User: The target is the UPF0250 protein DEQ32_07065 from Gammaproteobacteria, or one domain of it, and the binder is a nanobody.

Target: MNELEAPNISFPCDYPIKVVGDTRAGLHEDVYEIVLKHDPSLTTDKVSQRTSRKGNFISISFMLRAVGQEQLEALFDDLKKLEAVRMVL

Starting nanobody: QVQLQESGGGLVQAGGSLRLSCAASERTLSSYPNGWYRQAPGKEREFVATINIVGYTSYADSVKGRFTISRDNAKNTVYLQMNSLKPEDTAVYYCAAWDIRNLDEPDYWGQGTQVTVSS

Where do they meet?

Reply: Numbering each chain sequentially, the nanobody's CDR2 lies against target P7, I9 and Y15, the helix carrying F76, and the strand ending in M87, V88 and L89. CDR3 reaches target K18, R50 and L89, and the framework adds contacts. Every structure and outcome here comes from prediction rather than experiment.

User: What does V to L at position 54 do?

Reply: It ranks about the same and is not kept. In CDR2, valine touches target P7, while the longer leucine also reaches I9, Y15, L72 and F76. Binder Y56 loses its hydrogen bond to target D77, which may offset that packing.

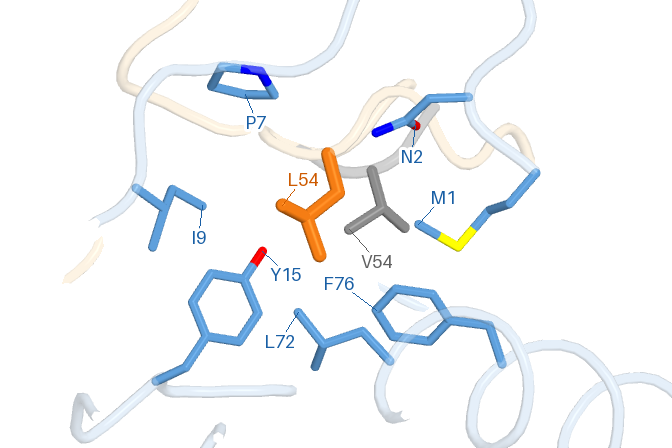
V to L at position 54 near target P7, Y15 and F76, with the old side chain gray, the new one orange and target residues blue. Here and below, any dashes link polar atoms that lie close in one sampled model; the text goes by what most predictions agree on, which may be fewer bonds.

User: And Y to K at position 56?

Reply: Predicted binding is little changed, so tyrosine stays. This CDR2 ring rests against target F76, D77 and K80 and hydrogen-bonds to D77. In a shifted pose, lysine keeps F76 and forms a salt bridge with D77, perhaps compensating for the ring.

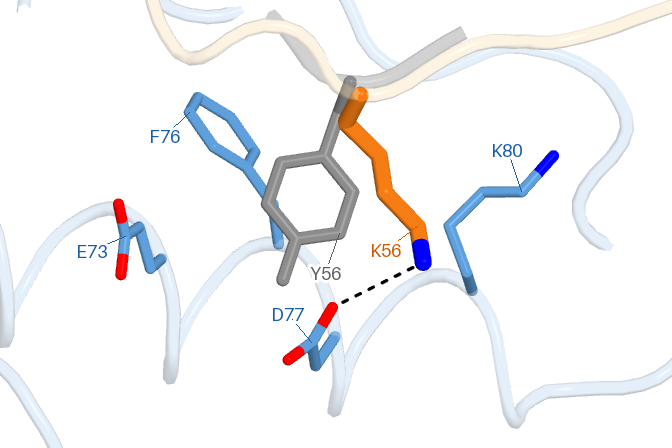
Y to K at position 56, with target F76, D77 and K80.

User: What about S to E at position 58?

Reply: The design is predicted to bind worse. The CDR2 serine touches target M87 and hydrogen-bonds to the backbone of V88. A longer, charged side chain may fit poorly there, but the variant cannot be placed reliably, so its contacts are unknown.

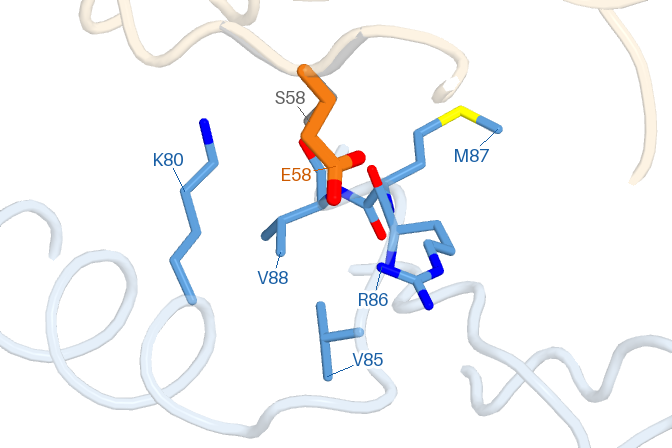
S to E at position 58, overlaid on the earlier pose beside target M87 and V88.

User: And S to T at position 58?

Reply: The modelled interaction gets stronger, making this the best design so far. Threonine gives up the hydrogen bond but touches target K80 and V88 as well as M87. Its extra methyl group probably improves the fit while adding little bulk.

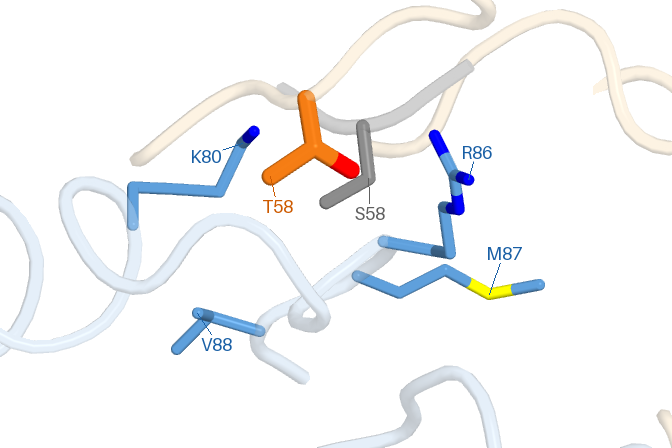
S to T at position 58, with target K80, M87 and V88.

User: With T58 carried forward, what does T to P at position 28 do?

Reply: It is predicted to be harmless, but is not adopted. Neither residue at this CDR1 position holds a contact. Salt bridges from binder D61 to target R86 and binder D104 to target R50 disappear, suggesting that neither is essential.

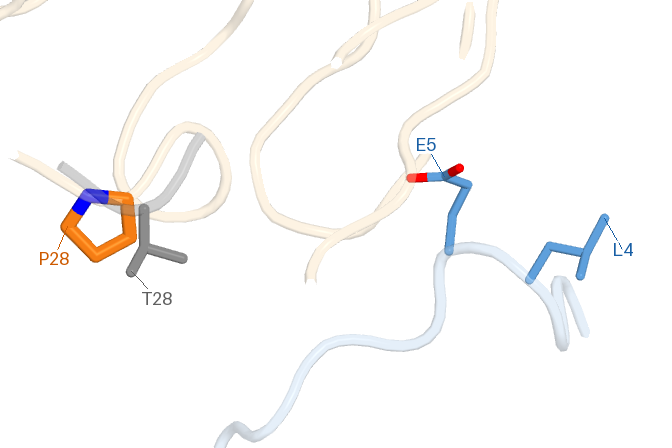
T to P at position 28, with target L4 and E5.

User: And R to M at position 27?

Reply: The ranking hardly moves, and arginine stays. Neither side chain engages the target consistently from this part of CDR1. Binder D61 again loses its salt bridge without apparent cost.

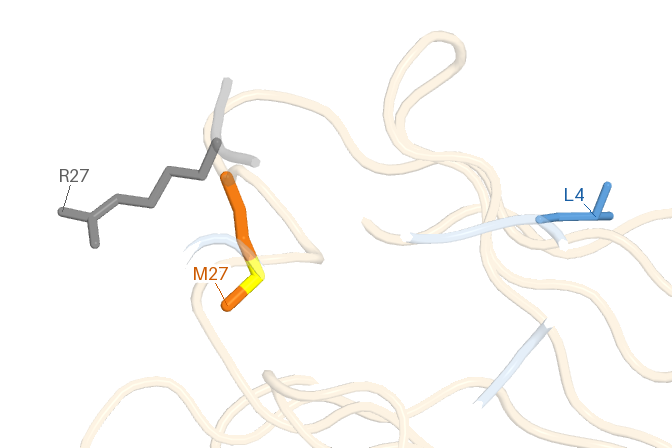
R to M at position 27, with target L4.

User: What about S to N at position 31 together with Y to K at position 56?

Reply: Predicted binding is much weaker. N31, in CDR1, grazes target P7, where serine has no lasting contact. Lysine touches target E73 and F76 and pairs with D77, but loses tyrosine's contacts with K80 and V88. Since lysine alone is tolerated in the starting design, the drop could reflect N31, the T58 background or their combination.

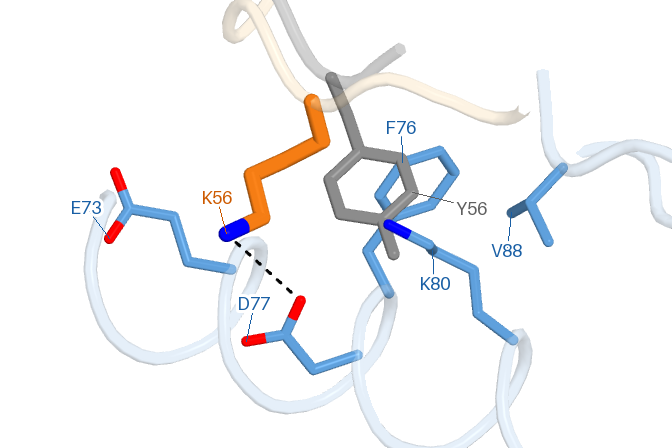
Y to K at position 56, with target E73, F76, D77 and V88.

User: And Y to P at position 56?

Reply: This ranks lower than the best design so far. Of tyrosine's target partners, proline keeps only F76, losing D77, K80 and V88. Proline also restricts the backbone, which may not suit this stretch of CDR2.

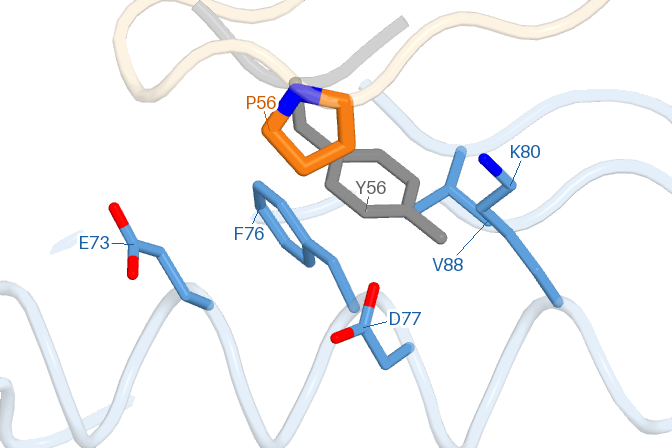
Y to P at position 56, with target F76, D77 and K80.

User: What does L to F at position 103 do?

Reply: The modelled interaction is about as strong, so leucine remains. In CDR3, leucine lies against target K18 and makes a backbone hydrogen bond with it. Phenylalanine instead meets target R50, T51 and S52, while binder D104 loses its salt bridge. It looks like an even trade.

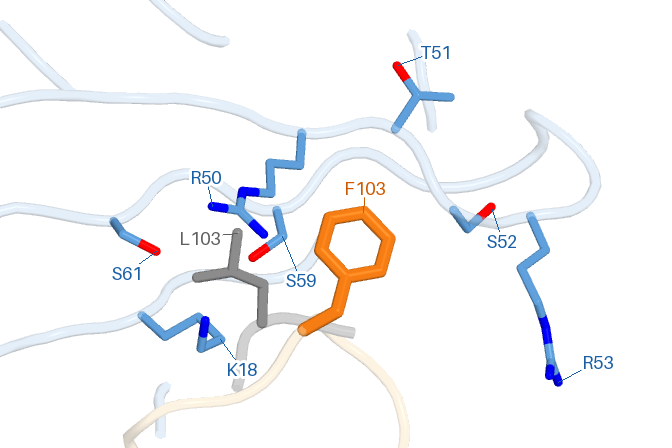
L to F at position 103, with target K18, R50, T51 and S52.

User: And Y to S at position 56?

Reply: The replacement is predicted to be harmless, though it is not kept. Serine, like proline, retains only target F76. Lost contacts therefore do not explain proline's result, and backbone geometry is the likelier cause. Tyrosine's hydrogen bond to target D77 seems dispensable.

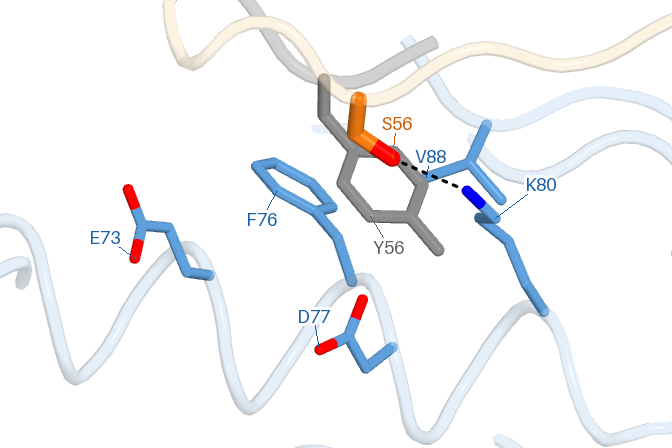
Y to S at position 56, with target F76, D77 and V88.

User: What about V to F at position 54 with L to Q at position 103?

Reply: The pair is predicted to bind better, and both enter the best design so far. Before this step, V54 touches target Y15, L72 and F76, with a backbone hydrogen bond to Q69. Phenylalanine loses that bond but adds I9 and I17, while glutamine only brushes target K18, which leucine holds more closely. An aromatic ring filling a hydrophobic patch is a plausible cause, but neither replacement is tested alone.

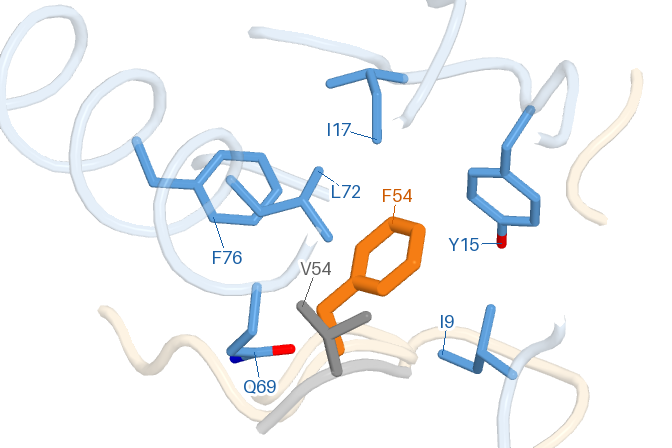
V to F at position 54, with target I9, Y15, I17, L72 and F76.

User: From there, what does I to W at position 53 do?

Reply: The modelled interaction gets weaker. Both side chains at this CDR2 position rest on target Y15, so the contacts do not explain the loss. Tryptophan finds no new partner and may simply be too bulky.

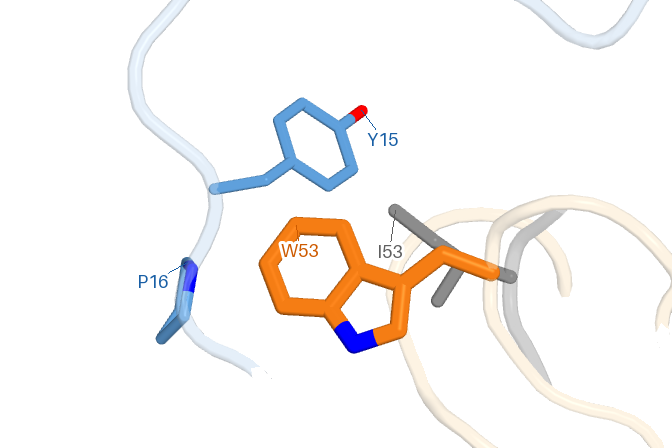
I to W at position 53, with target Y15 and P16.

User: And I to T at position 53 with Y to R at position 56?

Reply: This step ranks far lower. Threonine exchanges packing against target Y15 for a hydrogen bond. Arginine keeps target F76 and forms salt bridges with E73 and D77, but loses V88. Binder F54 also lets go of target I9 and I17. The polar gains apparently cannot repay the lost hydrophobic contact, though the blame cannot be assigned to either replacement.

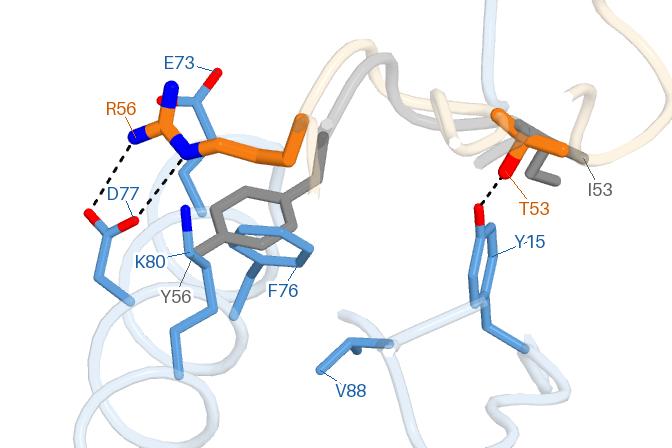
I to T at position 53 and Y to R at position 56, with target Y15, E73, F76 and D77.

User: What about T to V at position 50 with F to Y at position 54?

Reply: Together they are predicted to be harmful. In CDR2, valine touches target M87 and L89 just as threonine does. Tyrosine keeps phenylalanine's partners except target I17. Its hydroxyl may be unwelcome in that nonpolar patch, although valine could also contribute.

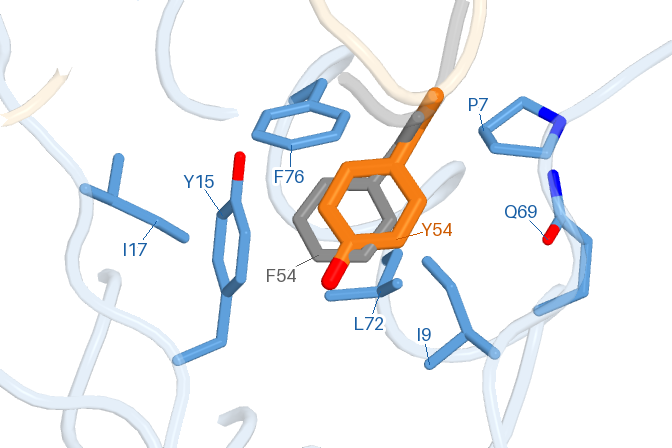
F to Y at position 54, with target I9, Y15, I17 and L72.

User: And Y to W at position 56?

Reply: Predicted binding is stronger, and W56 joins the best design so far. Tyrosine touches target F76 and V88 and hydrogen-bonds to D77 and the F76 backbone. Tryptophan drops those bonds, keeps the packing and adds I17, L72 and L75. Its broad ring seems to span the hydrophobic surface between helix and strands. Target F76 also gains contact with binder T58 while losing binder F54.

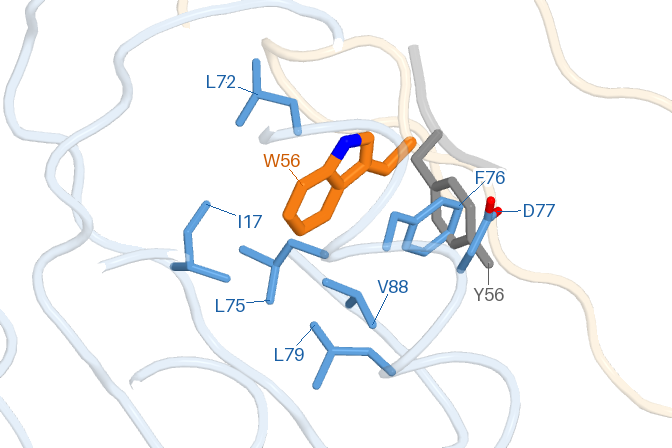
Y to W at position 56, with target I17, L72, L75, F76 and V88.

User: What does R to S at position 101 do?

Reply: It ranks level with the best design so far, which keeps arginine. That CDR3 side chain has no consistent partner, and serine only skims target K18, so little seems to be at stake.

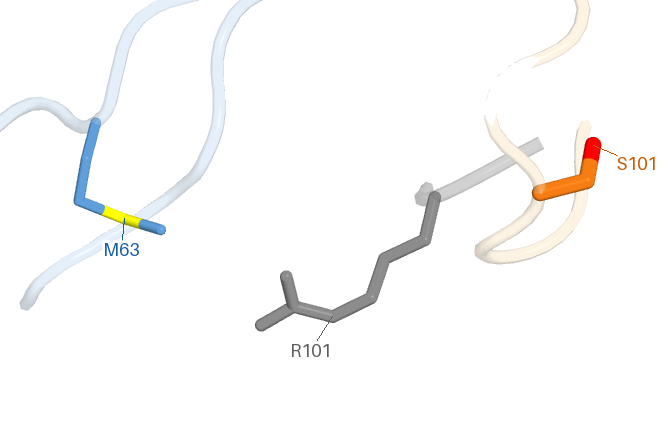
R to S at position 101, with target M63.

User: And W to R at position 56?

Reply: The design is predicted to bind far worse. The pose moves, and arginine touches only target E73 and F76, giving up I17, L72, L75 and V88. A flexible, charged side chain is probably a poor substitute for the ring on that surface.

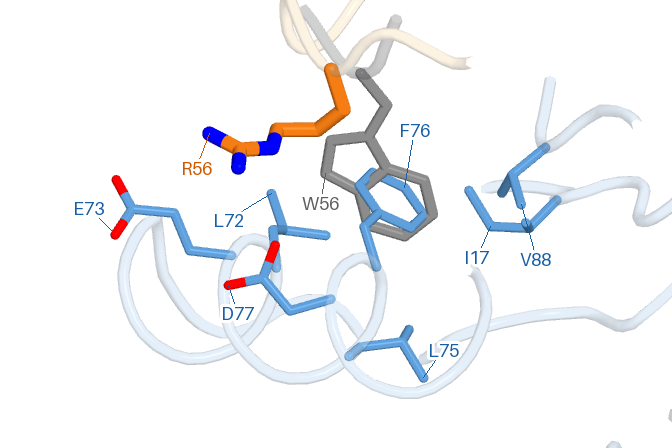
W to R at position 56, with target I17, L72, E73 and F76.

User: What about T to P at position 28 with I to L at position 100?

Reply: Predicted binding stays about the same, and neither is kept. Position 28 still has no stable contact. In CDR3, isoleucine touches target Y15 and P16, whereas leucine settles on nothing, suggesting that this packing contributes little.

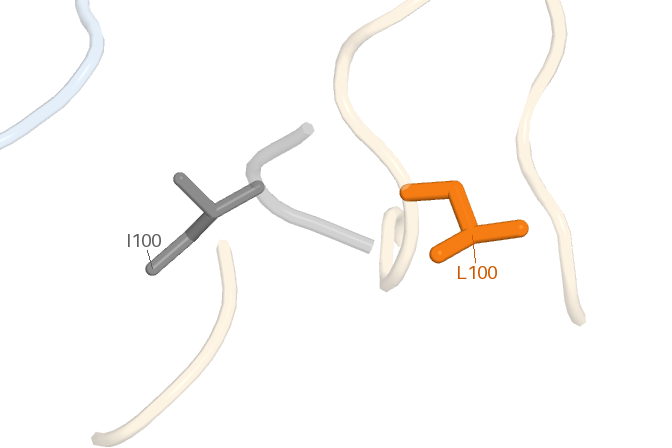
I to L at position 100, with the old binder overlaid on the new pose and no target residue near enough to draw.

User: Which design is best overall?

Reply: It carries V to F at position 54, Y to W at position 56, S to T at position 58 and L to Q at position 103. It ranks far higher than the start, and its interface is predicted with confidence.

Final nanobody: QVQLQESGGGLVQAGGSLRLSCAASERTLSSYPNGWYRQAPGKEREFVATINIFGWTTYADSVKGRFTISRDNAKNTVYLQMNSLKPEDTAVYYCAAWDIRNQDEPDYWGQGTQVTVSS

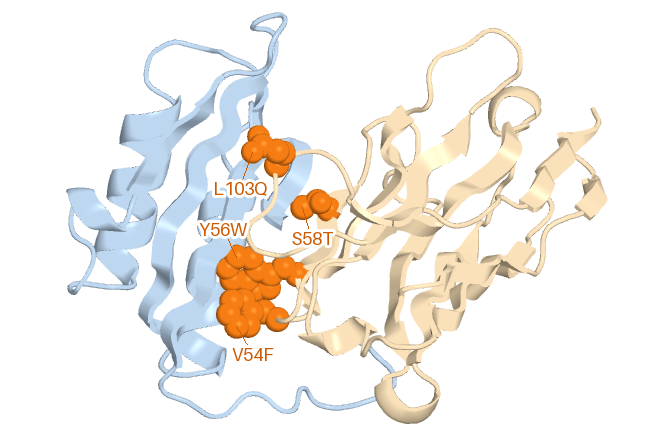
The whole final complex, with the target pale blue, the binder pale orange and side chains that differ from the start as orange spheres.

User: What does this target want from a binder?

Reply: The predictions favor hydrophobic packing from CDR2. The clearest preferences are tryptophan at position 56, against target I17, L72, L75, F76 and V88, and compact threonine at 58, against target F76, M87 and V88. Phenylalanine at 54 covers the patch around target I9, Y15 and I17, though its gain comes jointly with glutamine at 103. Beside it, isoleucine at 53 is preferred to tryptophan. Binder positions 27, 28, 100 and 101 tolerate the replacements tried.

The predictions disfavor glutamate at 58 and proline or arginine at 56. Threonine at 53, tyrosine at 54 and lysine at 56 are less certain risks, since they lose only in pairs. New salt bridges to the target's helix never accompany a predicted gain, so covering its nonpolar surface looks more useful than matching its charges.